User: The target is a ProQ/FinO domain-containing protein from Enterobacterales.

Target sequence: MRPADAVQTLSTHWPGLYAGGQLRPLAIGVREQLFADAERRALPLSKKVIRRCLKTLTRTETYLSGLTAGVACYNADGSVESLIPPERERAATAKLARIQADKPKKQAAKAPATDEKKEH

Starting minibinder: SAEGERLEEELRRAFAGRSYGRTVINFYRAVRLVFPPEEVRRAHRELMAARGDVGRVIEAIERIQRRNPRLAAKIADSFEAALELLRRAQ

The two are predicted to dock like this:
Amino acid sequence: MRPADAVQTLSTHWPGLYAGGQLRPLAIGVREQLFADAERRALPLSKKVIRRCLKTLTRTETYLSGLTAGVACYNADGSVESLIPPERERAATAKLARIQADKPKKQAAKAPATDEKKEH
Amino acid sequence: SAEGERLEEELRRAFAGRSYGRTVINFYRAVRLVFPPEEVRRAHRELMAARGDVGRVIEAIERIQRRNPRLAAKIADSFEAALELLRRAQ
């Protein structure tokens, strides 16, 4: 799923998840909230589509870098759920490290003389 | 730090059993990220003095914000969220 499609889907139906065009840090239970709300409102969205939107957007460096201990996280209705605890920050940091470890392919593509060209 | 961890544990014990206790502890952690040690210690003292009354906790957080407006602005969302959550606990 393209990020732009995921943003349009979530911002259209749950604008409270966004502030200043950015996805706010989400409550842990937000997925189930979106499922229940989509059912109540009879939205033309399957659980699979909602799951894919969340997966696409919450795995970005921009989103993960914002998950710091003490930052607010939000329910589907835009209300604050809690302040993020340290264990959630640690999980986000680990995910960021994996994403950054994958960057050598892009850096090697910019840098000359690597074997990555042989993988075409 | 060891001092920061001891002060945080003291707050955790002081606010144990309150519905808003996790909010106070996580707010304090946000303060530790950006405030200098002297101001972190002052915030700790004010929060401890406010234990037992959510209205006094709200007032303490508002004083912390007013005292250090530029530092508080760096974690403005944490201040806004903490105050909103505490006002709900009333």

Model: All structures and binding effects discussed here are computed predictions, not measurements.

User: What would you expect N26L to do to the minibinder's binding strength, if anything?

Model: Probably weaken it. N26, on the binder's helix 2, rests against target L83 and hydrogen-bonds to its backbone. Leucine is similar in size but lacks the amide needed for that bond, which may be why this candidate cannot be placed reliably on the target. The starting design remains the baseline, the best so far.

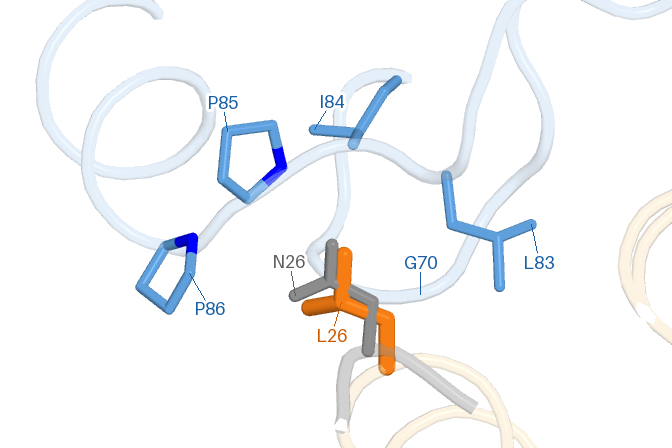
N26L near target L83, I84 and P85, with the old side chain gray, the new one orange and target residues blue. Each close-up shows one of several predicted models, with close polar atoms joined by dashes; the description keeps to bonds found in a majority of the models.

User: True or false: a candidate with F27I and L85M binds less tightly than the baseline.

Model: True, it is predicted to bind less tightly. Binder F27 only grazes target L83, while binder L85, on helix 6, lies against target V80 and S82. Flexible methionine might fit there less snugly, but the candidate's position is uncertain, and either swap could be responsible. Neither is kept.

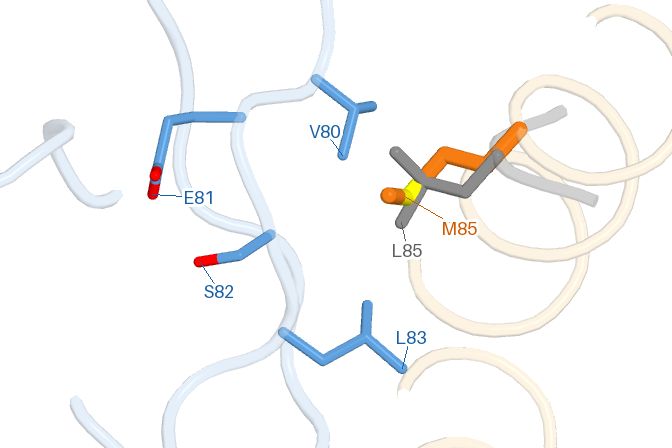
L85M beside target V80 and S82.

User: Suppose S78N were present. Would this be a poorer binder?

Model: Yes, a poorer one in the prediction, so serine stays. Binder S78 hydrogen-bonds to the backbone of target G70. Asparagine is also polar, but its longer reach may not suit so close an approach. No dependable bound arrangement emerges to confirm that.

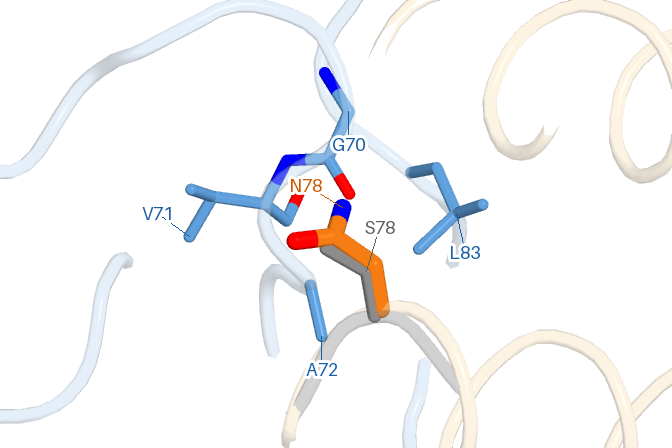
S78N laid onto the baseline's pose, near target G70, V71 and A72.

User: Does binding survive D77H with S78E intact?

Model: No, modelled binding weakens, and both swaps are dropped. Binder D77 has only a glancing contact with target A72. At position 78, glutamate cannot donate a hydrogen bond as serine can, so it may forfeit the link to target G70. The new contacts are unclear, though, and the swaps' effects cannot be separated.

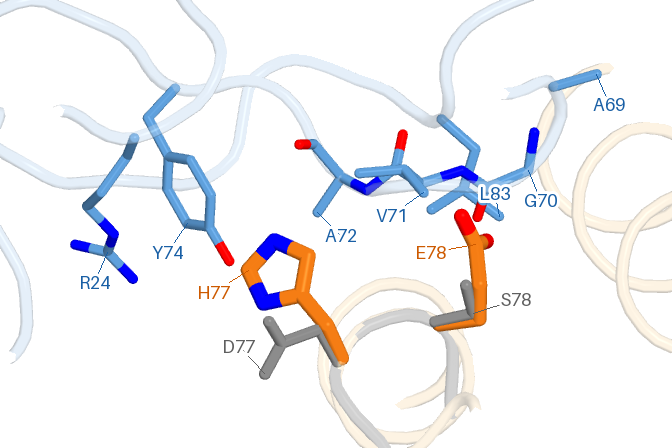
D77H and S78E overlaid on the baseline's pose, with target G70, V71 and A72.

User: Characterise the effect of D77G with A81L on binding.

Model: Unfavourable: predicted binding suffers, and the baseline stands. The binder's small A81 sits against target V80. Leucine could crowd that spot, while glycine at 77 could loosen helix 6. Both are conjectures, since the candidate has no trustworthy placement.

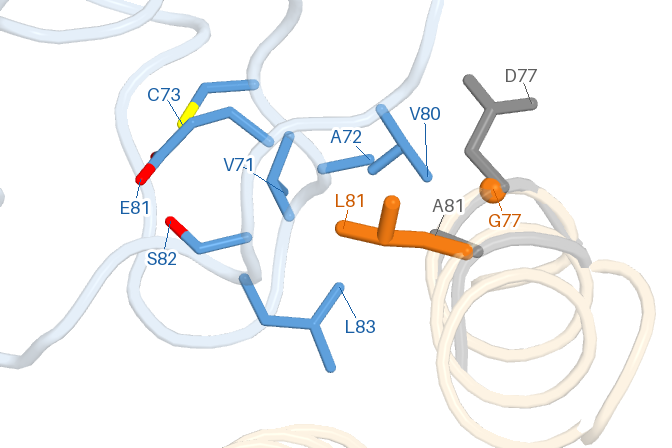
D77G and A81L superimposed on the baseline's pose, near target A72 and V80.

User: What do you expect from N26I?

Model: Weaker predicted binding, so asparagine stays. How this candidate sits is unresolved, but isoleucine's side chain, like leucine's, cannot hydrogen-bond to the backbone of target L83. Together they suggest that hydrophobic contact does not make up for the amide.

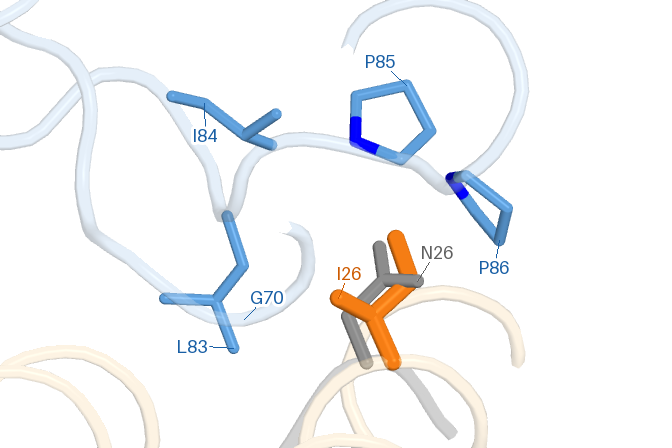
N26I alongside target L83, I84 and P85.

User: True or false: the E84I candidate binds less tightly than the baseline.

Model: True, according to the prediction, and it is set aside. Binder E84 leans on target V80. Isoleucine might seem a natural partner for valine, yet no clear binding arrangement results. The contacts do not explain the loss.

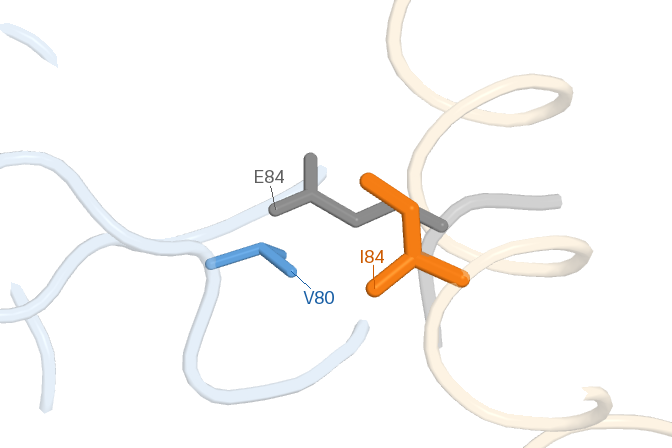
E84I next to target V80.

User: Suppose the binder carried S78V. Would it bind more poorly?

Model: Yes, it is expected to, and the baseline holds. Valine is compact but has no hydroxyl to offer the backbone of target G70. Although the candidate's geometry is uncertain, this suggests that small size alone is not enough at binder position 78.

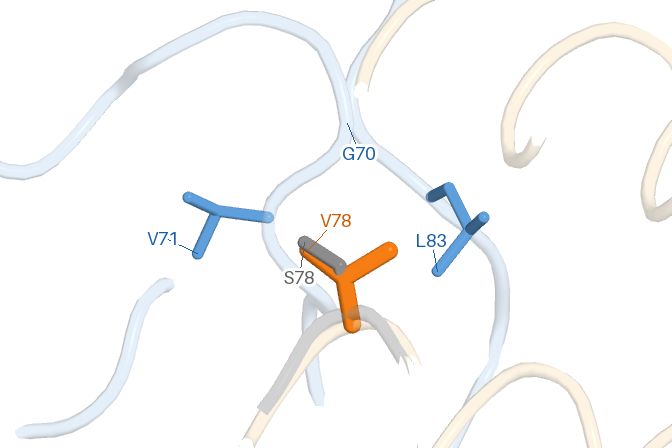
S78V with target G70, V71 and L83.

User: Does binding come through R22F intact?

Model: No, it is predicted to weaken, so the swap is dropped. R22, on the binder's helix 2, just brushes target P85. Aromatic rings can stack against proline, but this candidate yields no reliable structure to support such a pairing.

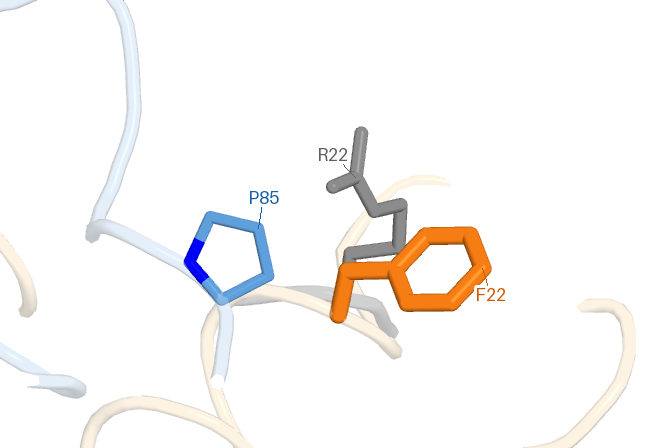
R22F near target P85.

User: How would you characterise the effect of R22K?

Model: Favourable: computed binding improves, and this candidate becomes the baseline. Arginine's faint contact with target P85 gives way to a lysine with no lasting target contact, so the contacts do not account for the gain. Perhaps a slimmer side chain that keeps the positive charge is easier to accommodate here than arginine or phenylalanine.

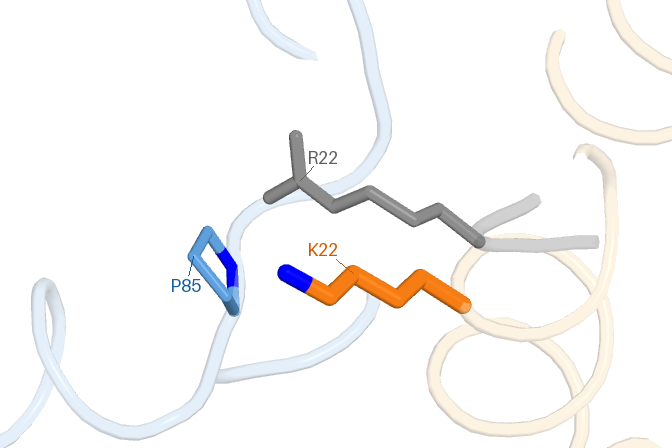
R22K near target P85.

User: What would A81L with L85F do to binding strength, if anything?

Model: It is predicted to weaken it greatly, so neither swap is kept. Binder A81 and L85 both meet target V80, and L85 also reaches target S82. Enlarging both may overfill the space along that strand. The candidate cannot be positioned with confidence, and A81L again comes paired, so its own effect is unknown.

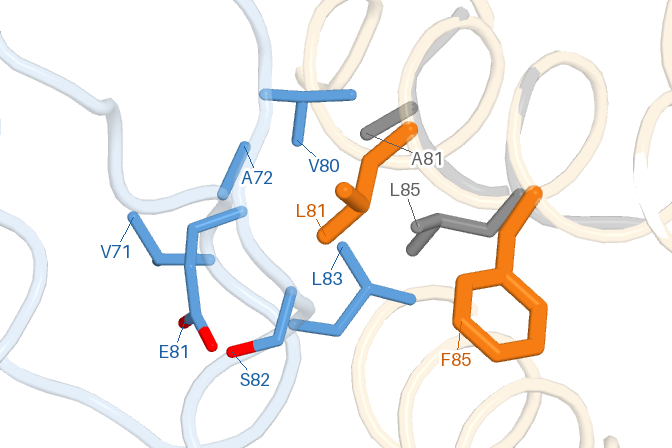
A81L and L85F laid onto the baseline's pose, by target V80, S82 and L83.

User: True or false: adding A30S makes binding less tight.

Model: True, far less tight in the prediction, and alanine stays. Binder A30 nestles against target G70, whose lack of a side chain allows a close approach. Serine's contacts are unresolved, but burying its hydroxyl there without a partner could be costly.

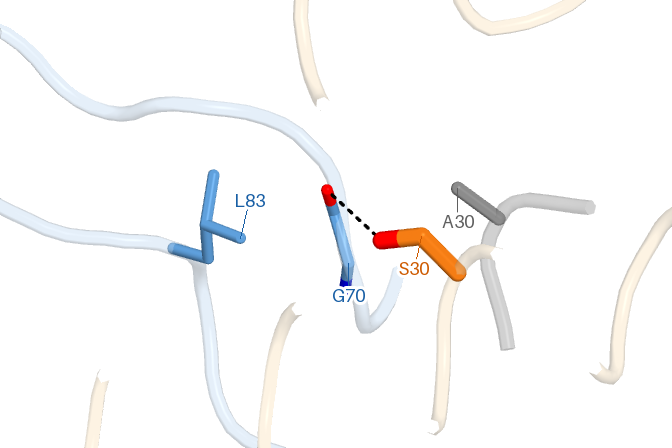
A30S beside target G70 and L83.

User: Suppose S78T were present. Would the binder be poorer for it?

Model: No, it is predicted to be about as good as before. Threonine retains serine's hydrogen bond to the backbone of target G70. Since similarly shaped valine and polar asparagine both fare worse than serine, a hydroxyl on a short side chain appears to be what matters. With no clear gain, the baseline keeps S78.

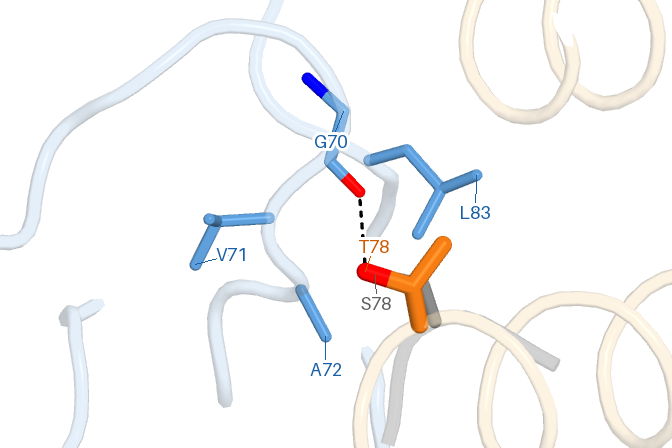
S78T with target G70, V71 and A72.

User: Does binding survive A82Q with R88E intact?

Model: No, modelled binding weakens sharply, and the pair is dropped. Binder A82 lightly touches target L83, and binder R88 hydrogen-bonds to the backbone of target V80. Glutamine may be too bulky, while glutamate reverses the charge and removes a hydrogen-bond donor. The new arrangement is uncertain, and neither swap can be singled out.

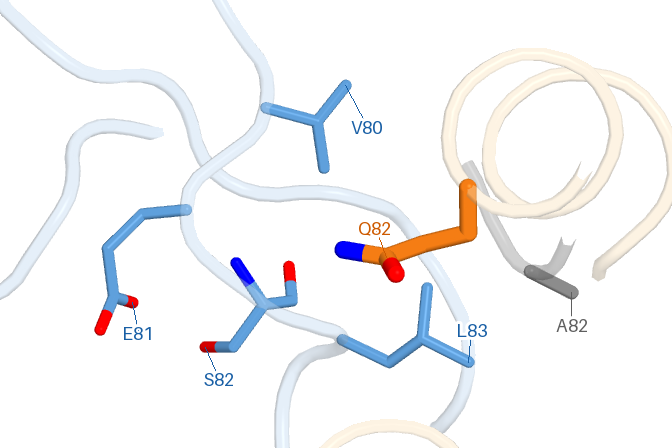
A82Q near target V80, S82 and L83.

User: Characterise the effect of R29A on binding.

Model: Strongly favourable: predicted binding improves by a wide margin, and R29A joins R22K in the baseline. Binder R29 presses on target P86, whereas alanine only skims target A69 and P86. Meanwhile, binder N26 gains a contact with target I84. A long, charged side chain may suit this nonpolar patch poorly, and removing it may let helix 2 settle better.

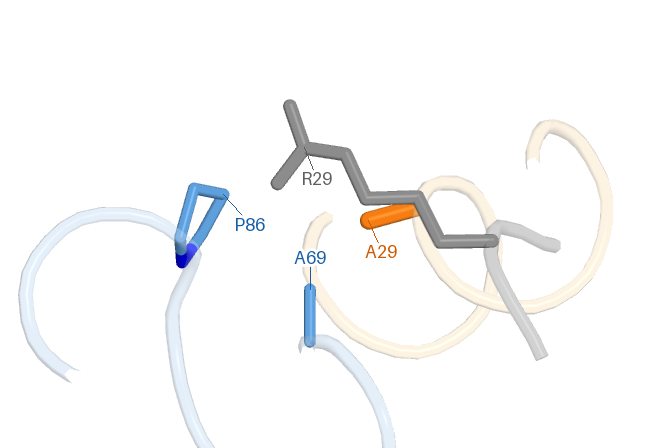
R29A facing target A69 and P86.

User: What would you expect N26M to do?

Model: Weaken binding greatly, by the prediction, so N26 stays. In the baseline it touches target L83, I84 and P85 and hydrogen-bonds to the L83 backbone. Methionine lies against target L83, P85 and P86 but loses that bond. As with leucine and isoleucine, packing seems unable to replace the polar link.

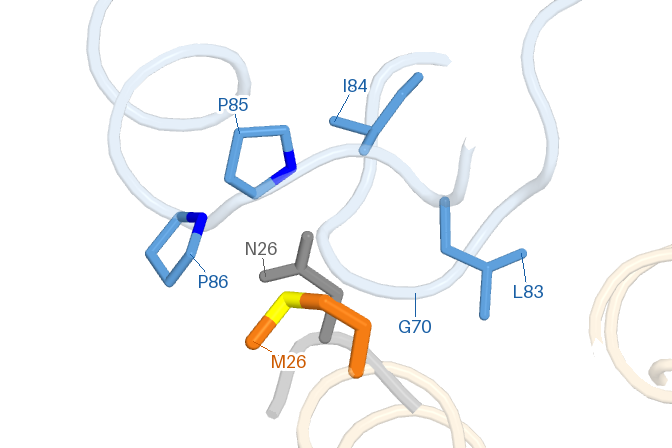
N26M among target L83, I84, P85 and P86.

User: True or false: the candidate with A29F and L33R binds less tightly than the baseline.

Model: False; it is predicted to bind more tightly, and both swaps enter the baseline. Binder F29 makes fuller contact with target A69 and P86 than alanine does. Binder L33 scarcely reaches target A69 and E89, whereas R33 rests on target T68 and hydrogen-bonds to it and to the A69 backbone. Either swap or both could supply the gain. The ring's fit suggests that arginine's drawback at 29 is charge or flexibility more than size.

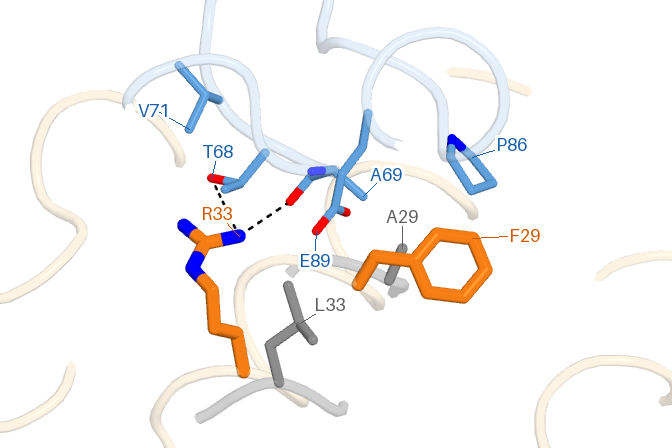
A29F and L33R with target T68, A69, P86 and E89.

User: Suppose R88V were added. Would binding be poorer?

Model: No, computed binding is about the same, and the baseline keeps R88. Valine gives up the hydrogen bond to the backbone of target V80 and makes no persistent target contact, so that bond seems dispensable. The loss with A82Q and R88E therefore more likely reflects the glutamine, the negative charge or both.

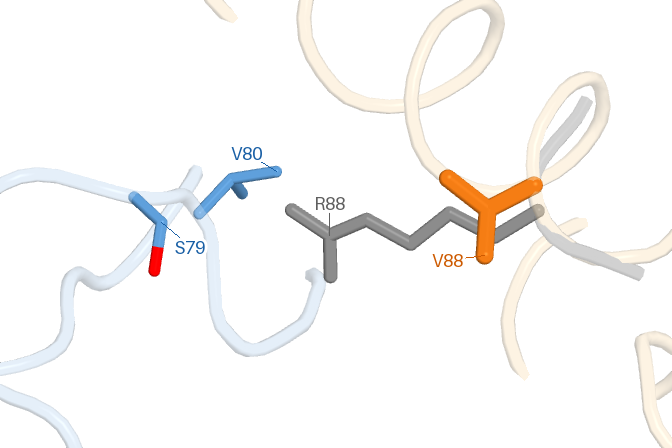
R88V beside target S79 and V80.

User: Which design is best overall?

Model: The one carrying R22K, R29F and L33R relative to the start. It is predicted to bind far better than the starting design, and its interface is modelled with confidence.

Final sequence: SAEGERLEEELRRAFAGRSYGKTVINFYFAVRRVFPPEEVRRAHRELMAARGDVGRVIEAIERIQRRNPRLAAKIADSFEAALELLRRAQ

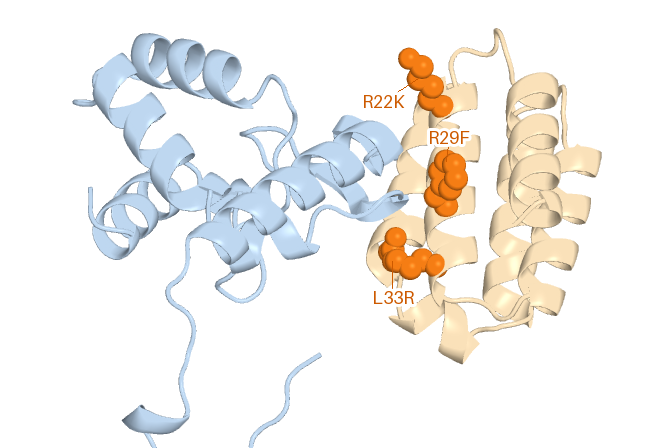
The final complex, with the target pale blue, the binder pale orange and the side chains that differ from the start as orange spheres.

User: What does this target want from a binder?

Model: The predictions favour hydrogen bonds to the target's backbone, surrounded by close-fitting side chains from binder helices 2 and 6. That means asparagine at binder position 26 for target L83, and serine or threonine at 78 for target G70.

Elsewhere on helix 2, they favour alanine at 30 against target G70, and phenylalanine at 29 over target A69 and P86 together with arginine at 33 reaching target T68 and A69. Lysine is preferred at 22, though it has no stable partner. On helix 6, they favour keeping A81, E84 and L85 around target V80, although the evidence for 81 and 85 comes only from paired swaps. Position 88 accepts arginine or valine.

They argue against hydrophobic replacements at binder position 26, phenylalanine at 22, arginine at 29, serine at 30, isoleucine at 84, losing the hydroxyl at 78, and enlarging 81 and 85 together.